Researcher: An exposed isoleucine juts from a helix of our target, the conjugal transfer protein, in a site that mixes hydrophobic and charged side chains. The binder is a nanobody, and residues are numbered sequentially along each chain.

The target sequence: MKSFSKKFLILLTLCCFSSSSFSNEISYEPSINSNDPCTVFICMAGKVKGISSSECSAPTKKFFSIVSKKHGKFNGGRTSNARNGFLGQCSIADPSMINKIISKFGTLRH

The starting nanobody: DVQLVESGGGLVQPGGSLRLSCAASGRTSSIKSMGWFRQAPGKEREFIGAIILFFDDAYYALSEKGRFTISRDNSKNTLYLQMNSLRPEDTAVYYCAAREHLSLYSVSLVDYWGQGTLVTVSS

Folding the sequences together gives this model.
């Protein structure tokens, strides 16, 4: 019980300093560009093979964020085409693997 | 620090085969991808292909038409480049590369380079 009060004081001090420094200068490490078509292609190719990595969370989210609508509603065909076009911007993306990615995930909302 | 040492370069006749090796040592636990680049005389260093170490699967520059295969030996921290049907145009210094992240496909993404090994394809 005595250590509880002292731990609270130390945590509050650390939080104040950390919050003050951190809130205005959040810069994500640019070593992974989660919007890069090649990074997205590599991660989605892994997903086709049933492989996951925490580093692929943001690139996978980018893939599924590419959506297209018709008359204000989600459209699977237009979405599939947009995702295909995005992956095709990657110079290393093998067309047969792009086709596998689109066949499996191209019309999914998530 | 990570150190990369290439070996297996040399002189080979057109149509021949060669296997390059790259031994990785040091703080290799942070490495997530490894790959091969080459630089022909008077040209920029170009991407050949890479492997994501976690799922041990390779991907290649589209210009590589199935003549080159990347593989590795997990137990030895060693990356291989098998080169078949070699042509005089394949003459270059071949570089091993490593990155602490998954996507490796350009020179600007490389965290660690080897010193290179020369491959000469000539009759």
């Amino acid at each position: 019980m005595k250590s509880f009060s002292k731990k609270f004081l130390i945590l509050l001090t650390l939080c104040c300093f950390s919050s003050s420094s951190f809130s205005n200068e959040i810069s994500y490490e640019p070593s992974i560009n989660s919007n890069d078509p090649c990074t997205v292609f590599i991660c989605m190719a892994g997903k086709v093979k049933g492989i996951s990595s925490s580093e692929c969370s943001a690139p996978t989210k980018k893939f599924f964020s590419i959506v297209s609508k018709k008359h204000g509603k989600f459209n699977g065909g237009r979405t599939s085409n947009a995702r295909n076009g995005f992956l095709g911007q990657c110079s290393i993306a093998d067309p047969s693997m792009i086709n596998k990615i689109i066949s499996k995930f191209g019309t999914l909302r998530h | 620090d990570v150190q990369l040492v290439e070996s297996g370069g040399g002189l080979v006749q057109p149509g021949g085969s060669l296997r390059l090796s790259c031994a990785a040592s040091g703080r290799t636990s942070s490495i997530k991808s490894m790959g091969w680049f080459r630089q022909a005389p008077g040209k920029e260093r170009e991407f050949i292909g890479a492997i994501i170490l976690f799922f041990d699967d390779a991907y290649y520059a589209l210009s590589e038409k199935g003549r080159f295969t990347i593989s590795r030996d997990n137990s030895k921290n060693t990356l291989y480049l098998q080169m078949n049907s070699l042509r005089p145009e394949d003459t270059a210094v071949y570089y091993c590369a490593a990155r602490e992240h998954l996507s490796l496909y350009s020179v600007s993404l490389v965290d660690y380079w080897g010193q290179g090994t020369l491959v000469t394809v000539s009759s």

Modeller: All the structures and binding outcomes here are computed, with no measurement behind them.

Researcher: The first step changes the binder's lysine 32 to arginine in CDR1 and aspartate 57 to tryptophan in CDR2. How does it fare?

Modeller: It ranks higher and becomes the working design. Arg32 keeps the lysine's salt bridge to target Glu55. Position 57 gives up its salt bridge to target Lys49, but the tryptophan lies against that lysine and also reaches Phe41, Ile42 and Ala45. A broad ring plausibly suits this largely nonpolar surface, though the step cannot separate the two replacements.

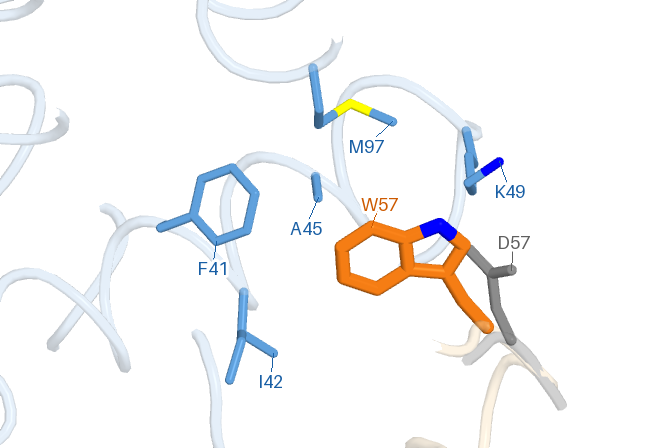
Aspartate 57 to tryptophan, with the old side chain gray, the new one orange, and target Phe41, Ile42, Ala45, Lys49 and Met97 blue. Dashes in these pictures mark polar contacts in a single prediction; the description keeps to bonds found in a majority of the models.

Researcher: What about arginine 99 to threonine, in CDR3?

Modeller: That is predicted to be tolerated, with no real gain, so Arg99 stays. The arginine touches target Ser31, whereas threonine has no lasting partner, and binder Leu102 picks up target Thr39. The Ser31 contact seems dispensable.

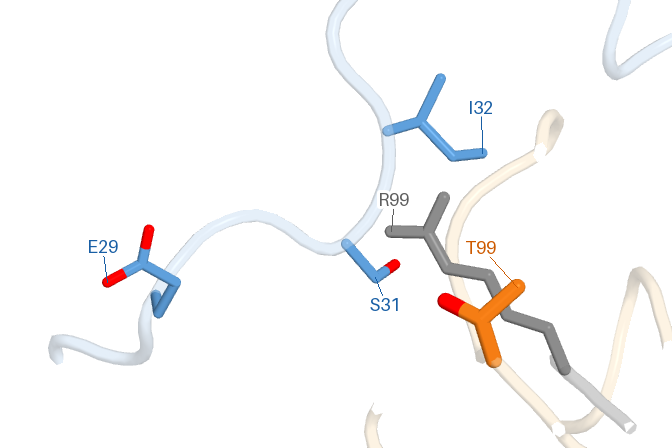
Arginine 99 to threonine, beside target Glu29, Ser31 and Ile32.

Researcher: And phenylalanine 55 to leucine in CDR2, together with arginine 99 to tyrosine?

Modeller: The pair ranks lower and is dropped. Phe55 covers target Gly46 and Ile51, while leucine reaches only Gly46, and Tyr99 loses target Ser31. Binder Trp57 and Tyr59 leave target Ile42 as Leu104 meets it, and binder Leu62 leaves target Ser91. Thinner hydrophobic coverage may be the cost, but neither replacement can be blamed alone.

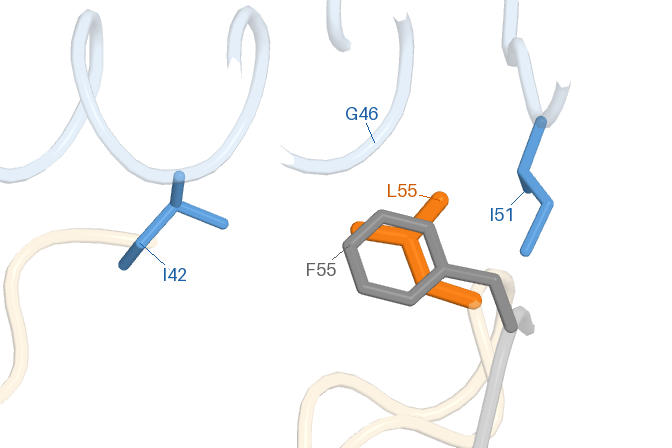
Phenylalanine 55 to leucine, with target Ile42, Gly46 and Ile51.

Researcher: Also in CDR2, what does phenylalanine 54 to arginine do?

Modeller: The ranking hardly moves, and the working design stands. Phe54 rests against target Ile51 and Ser53, while arginine only grazes Ser52 and Ser53. The ring apparently brings little net benefit.

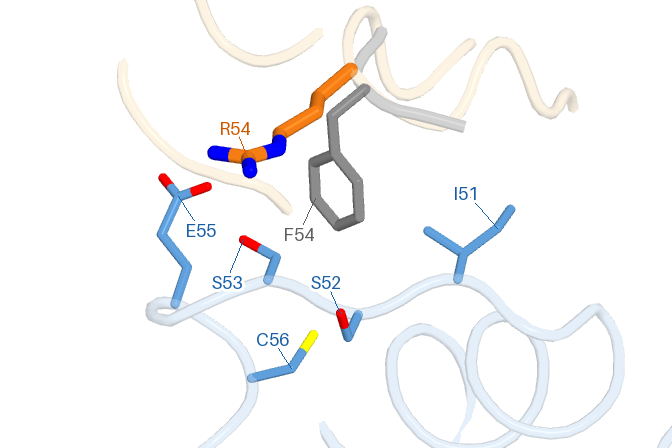
Phenylalanine 54 to arginine, near target Ile51, Ser52 and Ser53.

Researcher: And phenylalanine 54 to isoleucine?

Modeller: It ranks far higher and is carried forward. Isoleucine only brushes target Ile51, Ser52 and Ser53, so its own contacts do not explain the gain. Target Glu55, however, changes partners: it loses binder Arg32 and gains hydrogen bonds from binder His101 and the Leu102 backbone. Perhaps the smaller side chain lets CDR3 settle against the glutamate.

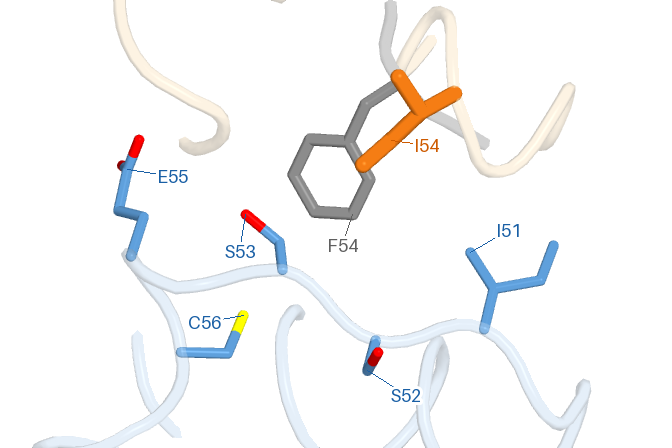
Phenylalanine 54 to isoleucine, with target Ile51, Ser52, Ser53 and Glu55.

Researcher: How does histidine 101 to tyrosine, in CDR3, compare?

Modeller: It ranks lower, so histidine stays. Tyrosine keeps the contact with target Ile32 and adds Thr39, but loses the histidine's hydrogen bond to Glu55. The binder's Leu102 backbone bond goes too. Binder Arg32 regains its salt bridge to that glutamate, which seemingly does not compensate.

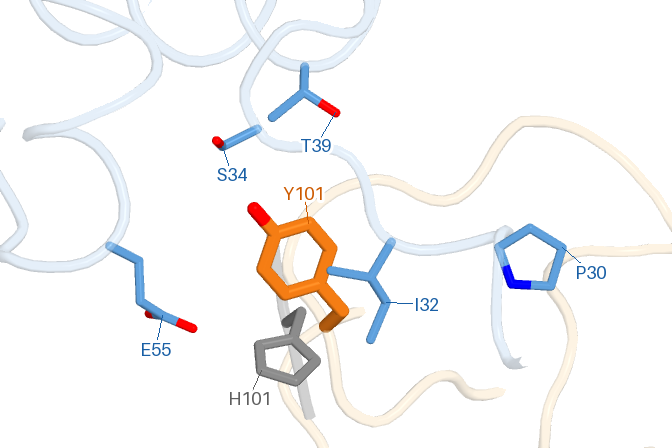
Histidine 101 to tyrosine, among target Ile32, Thr39 and Glu55.

Researcher: What happens with phenylalanine 55 to histidine?

Modeller: That is predicted to be very damaging. In the working design Phe55 spans target Ile42, Gly46 and Ile51, and histidine retains only Ile51. Binder Trp57 also loses target Met97. A smaller, more polar ring probably covers this hydrophobic patch poorly.

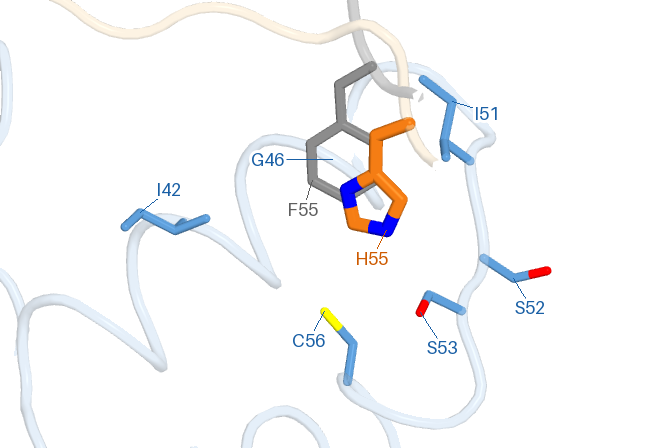
Phenylalanine 55 to histidine, facing target Ile42, Gly46 and Ile51.

Researcher: The next step pairs serine 103 to asparagine with tyrosine 105 to lysine, both in CDR3. What is the result?

Modeller: It ranks far lower, and neither is kept. Asn103 preserves the serine's hydrogen bond to target Thr39, adds one to Asp36 and touches Ile42. Lys105 still meets target Cys38 and Ile92 but lacks the tyrosine's hydrogen bond to Asp36. A flexible, charged chain may be a poor substitute for the ring, though the asparagine could also contribute.

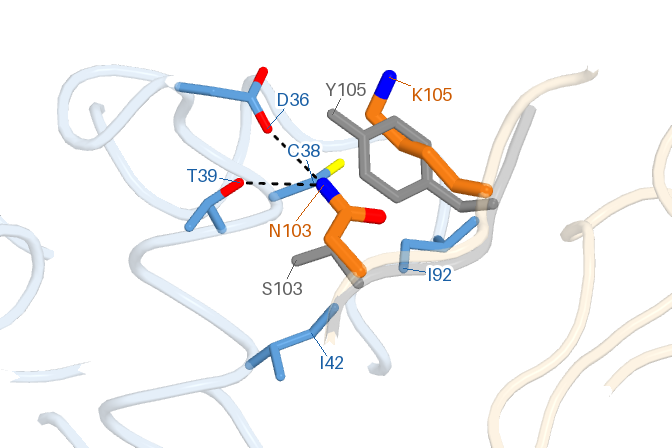
Serine 103 to asparagine and tyrosine 105 to lysine, with target Asp36, Cys38, Thr39, Ile42 and Ile92.

Researcher: What about histidine 101 to glycine?

Modeller: The design ranks far lower. With the side chain gone, the contact with target Ile32 and the hydrogen bond to Glu55 disappear, leaving only a faint touch on the glutamate. Glycine may also loosen the loop. Since tyrosine falls short too, histidine appears to offer a useful pairing of size and hydrogen-bond geometry.

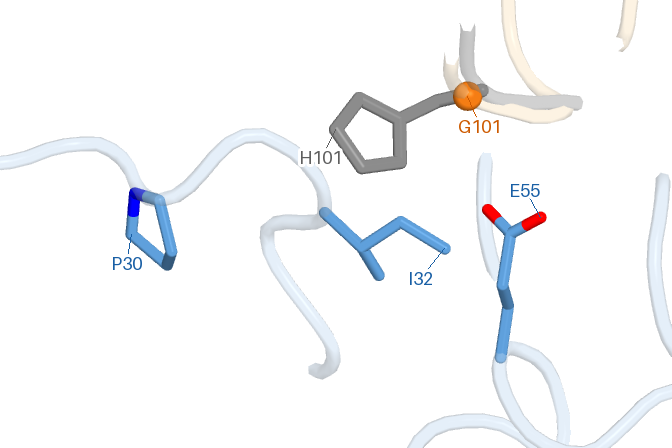
Histidine 101 to glycine, beside target Pro30, Ile32 and Glu55.

Researcher: And tryptophan 57 to glutamate?

Modeller: It is predicted to be severely damaging. Glutamate forms a salt bridge with target Lys49 but abandons Phe41, Ile42, Ala45 and Met97. The binder shifts, and its His101 and Leu102 lose their hydrogen bonds to target Glu55, while its Arg32 pairs with that residue again. Nonpolar coverage seems to matter more here than matching the lysine's charge.

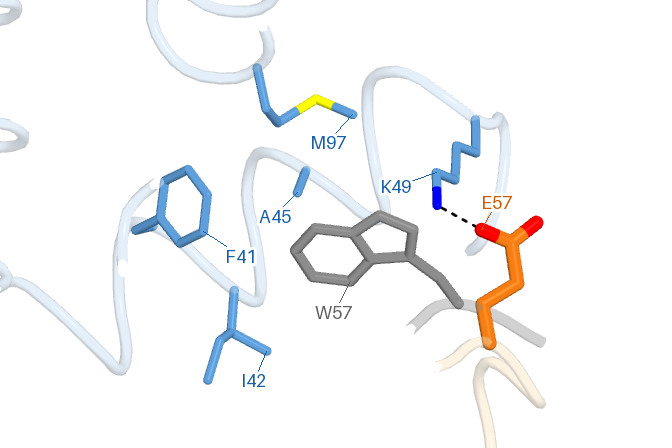
Tryptophan 57 to glutamate, with target Phe41, Ile42, Ala45, Lys49 and Met97.

Researcher: Further along CDR2, how does tyrosine 59 to asparagine do?

Modeller: It ranks far below the working design. Tyrosine bridges target Ile42 and Ile92, whereas asparagine touches only Ile92. Binder Trp57 loses target Met97, and the binder's Leu102 backbone lets go of target Glu55. The short, polar amide probably cannot fill the space between the isoleucines.

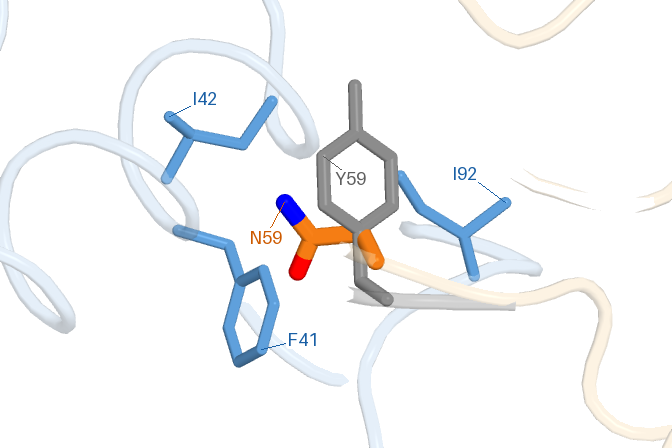
Tyrosine 59 to asparagine, near target Phe41, Ile42 and Ile92.

Researcher: What does phenylalanine 55 to tyrosine do?

Modeller: This replacement is predicted to be advantageous and joins the working design. Tyrosine covers target Ile42, Gly46 and Ile51, just as phenylalanine does, while binder Trp57 loses its contact with Ile42. Retaining the six-membered ring presumably preserves the fit, but the contacts do not show why the hydroxyl helps.

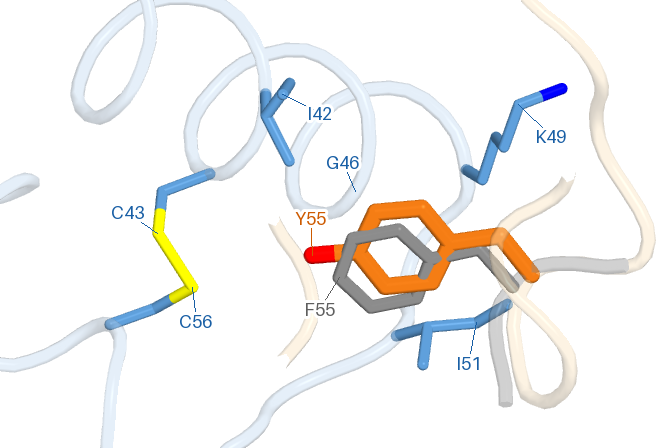
Phenylalanine 55 to tyrosine, with target Ile42, Gly46, Lys49 and Ile51.

Researcher: And the binder's arginine 32 to lysine, its starting residue?

Modeller: The two rank about level, so arginine stays. Arg32 has no steady partner in the working design, and lysine restores a salt bridge to target Glu55 without evident benefit. This suggests that tryptophan supplies the gain in the first step, although the surrounding residues now differ.

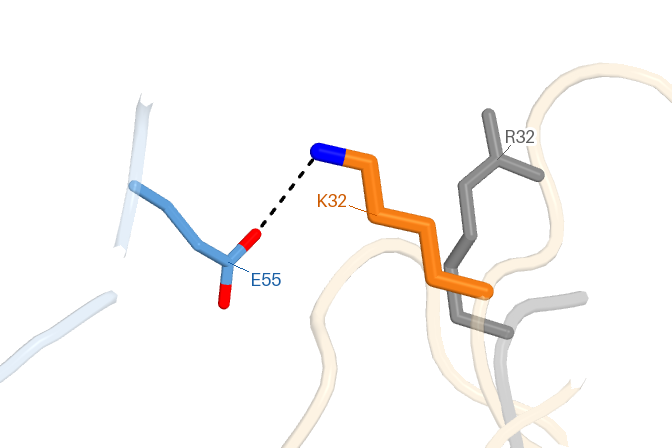
Arginine 32 to lysine, opposite target Glu55.

Researcher: How about isoleucine 54 to threonine?

Modeller: Threonine ranks lower. In the current working design Ile54 sits against target Ile51, which threonine merely skims. Both side chains branch near the backbone, so branching alone seems insufficient, and isoleucine's extra nonpolar bulk may be what counts.

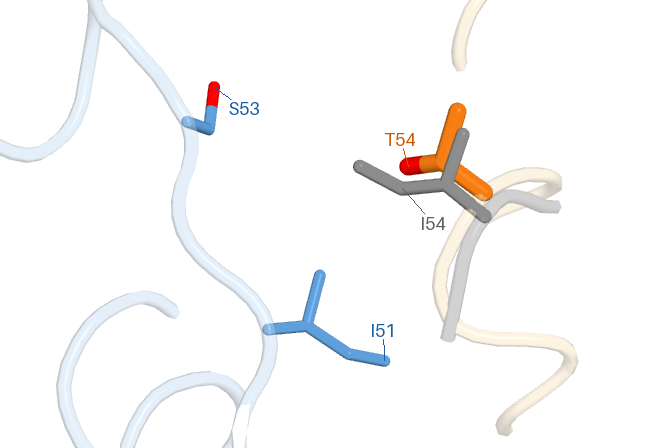
Isoleucine 54 to threonine, beside target Ile51 and Ser53.

Researcher: What comes of tyrosine 59 to proline?

Modeller: It is predicted to be damaging. Proline trades target Ile42 and Ile92 for Phe41, Ala45 and a backbone hydrogen bond with Asp94. Binder Tyr60 takes over both isoleucines, and binder Ala61 bonds to the Ile92 backbone. Meanwhile binder Phe47, Trp57 and Leu62 lose target Ile92, Phe41 and Ser91, respectively. The rearrangement apparently falls short of replacing the original ring.

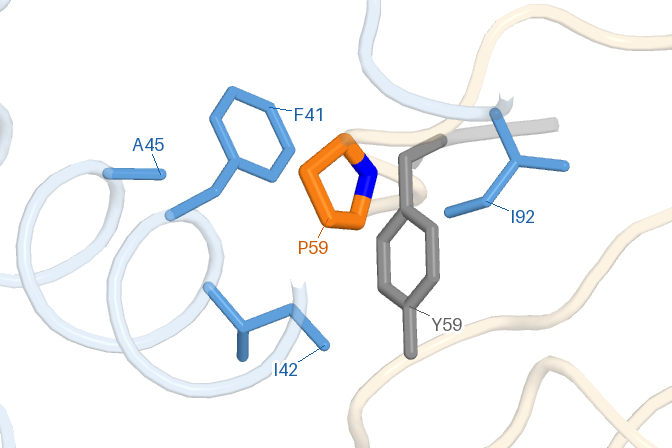
Tyrosine 59 to proline, with target Phe41, Ile42, Ala45 and Ile92.

Researcher: In CDR3, what about leucine 102 to histidine?

Modeller: That ranks far lower. Histidine keeps the leucine's contact and backbone hydrogen bond with target Glu55 and adds a hydrogen bond to Ser53, while binder Tyr55 loses target Ile42. These changes hardly explain so large a drop, although partly burying a polar ring could be costly.

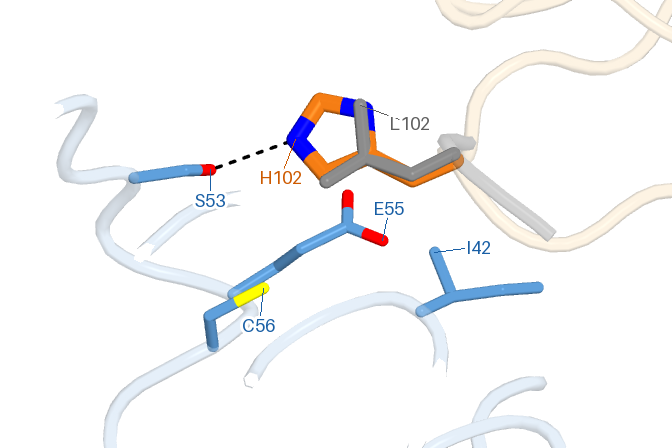
Leucine 102 to histidine, among target Ile42, Ser53, Glu55 and Cys56.

Researcher: And leucine 109 to aspartate, later in that loop?

Modeller: Aspartate ranks lower, and leucine remains. Neither makes a lasting contact with the target, yet binder His101 loses its hydrogen bond to target Glu55. The effect looks indirect, as though the leucine helps hold CDR3 in shape.

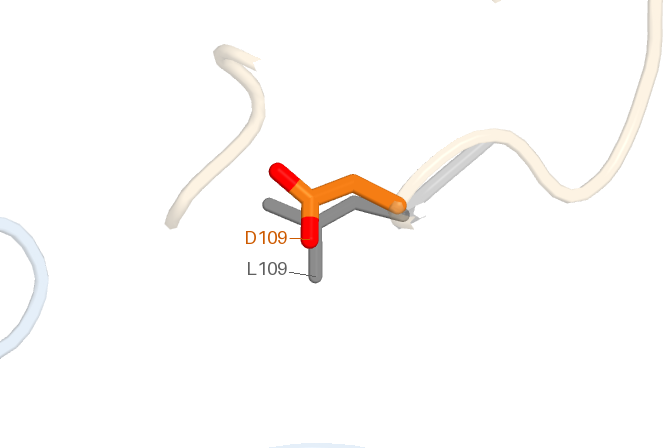
Leucine 109 to aspartate, with no target residue near enough to show.

Researcher: How does leucine 102 to arginine fare?

Modeller: It is predicted to be highly damaging. Leucine lies against target Glu55 and bonds to it through the backbone, but the arginine variant cannot be placed reliably, so its contacts are unknown. Together with histidine, it suggests that larger polar side chains suit this position poorly, even beside an acidic residue.

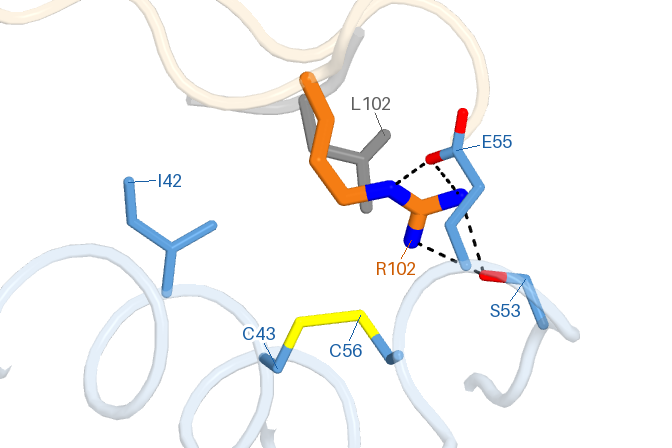
Leucine 102 to arginine, with target Ile42, Cys43, Ser53, Glu55 and Cys56.

Researcher: Which design ranks highest overall?

Modeller: The one carrying lysine 32 to arginine, phenylalanine 54 to isoleucine, phenylalanine 55 to tyrosine and aspartate 57 to tryptophan. It ranks far higher than the start, and its interface is predicted with confidence.

Its sequence: DVQLVESGGGLVQPGGSLRLSCAASGRTSSIRSMGWFRQAPGKEREFIGAIILIYDWAYYALSEKGRFTISRDNSKNTLYLQMNSLRPEDTAVYYCAAREHLSLYSVSLVDYWGQGTLVTVSS

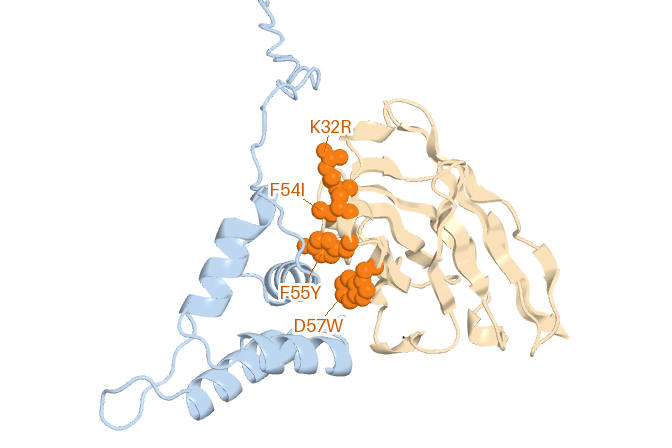
The whole final complex, with the target pale blue, the binder pale orange and the side chains that differ from the start as orange spheres.

Researcher: So what does this target want from a binder?

Modeller: The predictions favor an aromatic CDR2 over the target's hydrophobic surface. That means tryptophan at 57 against target Phe41, Ala45, Lys49 and Met97, tyrosine at 59 between target Ile42 and Ile92, and tyrosine, ahead of phenylalanine, at 55 over target Ile42, Gly46 and Ile51. At 54 they prefer compact, nonpolar isoleucine.

In CDR3 they favor His101 and Leu102, which hydrogen-bond to target Glu55 through side chain and backbone respectively, with Leu109 as a possible support. Binder Ser103 and Tyr105 are worth keeping, though their separate contributions are unresolved. Binder positions 32 and 99 look more forgiving, accepting lysine and threonine respectively.

The predictions argue against swapping the rings at 55, 57 and 59 for smaller or polar side chains, placing glycine or tyrosine at 101, or putting polar residues in place of the leucines at 102 and 109. An added salt bridge or hydrogen bond is not expected to pay for lost hydrophobic fit at this site.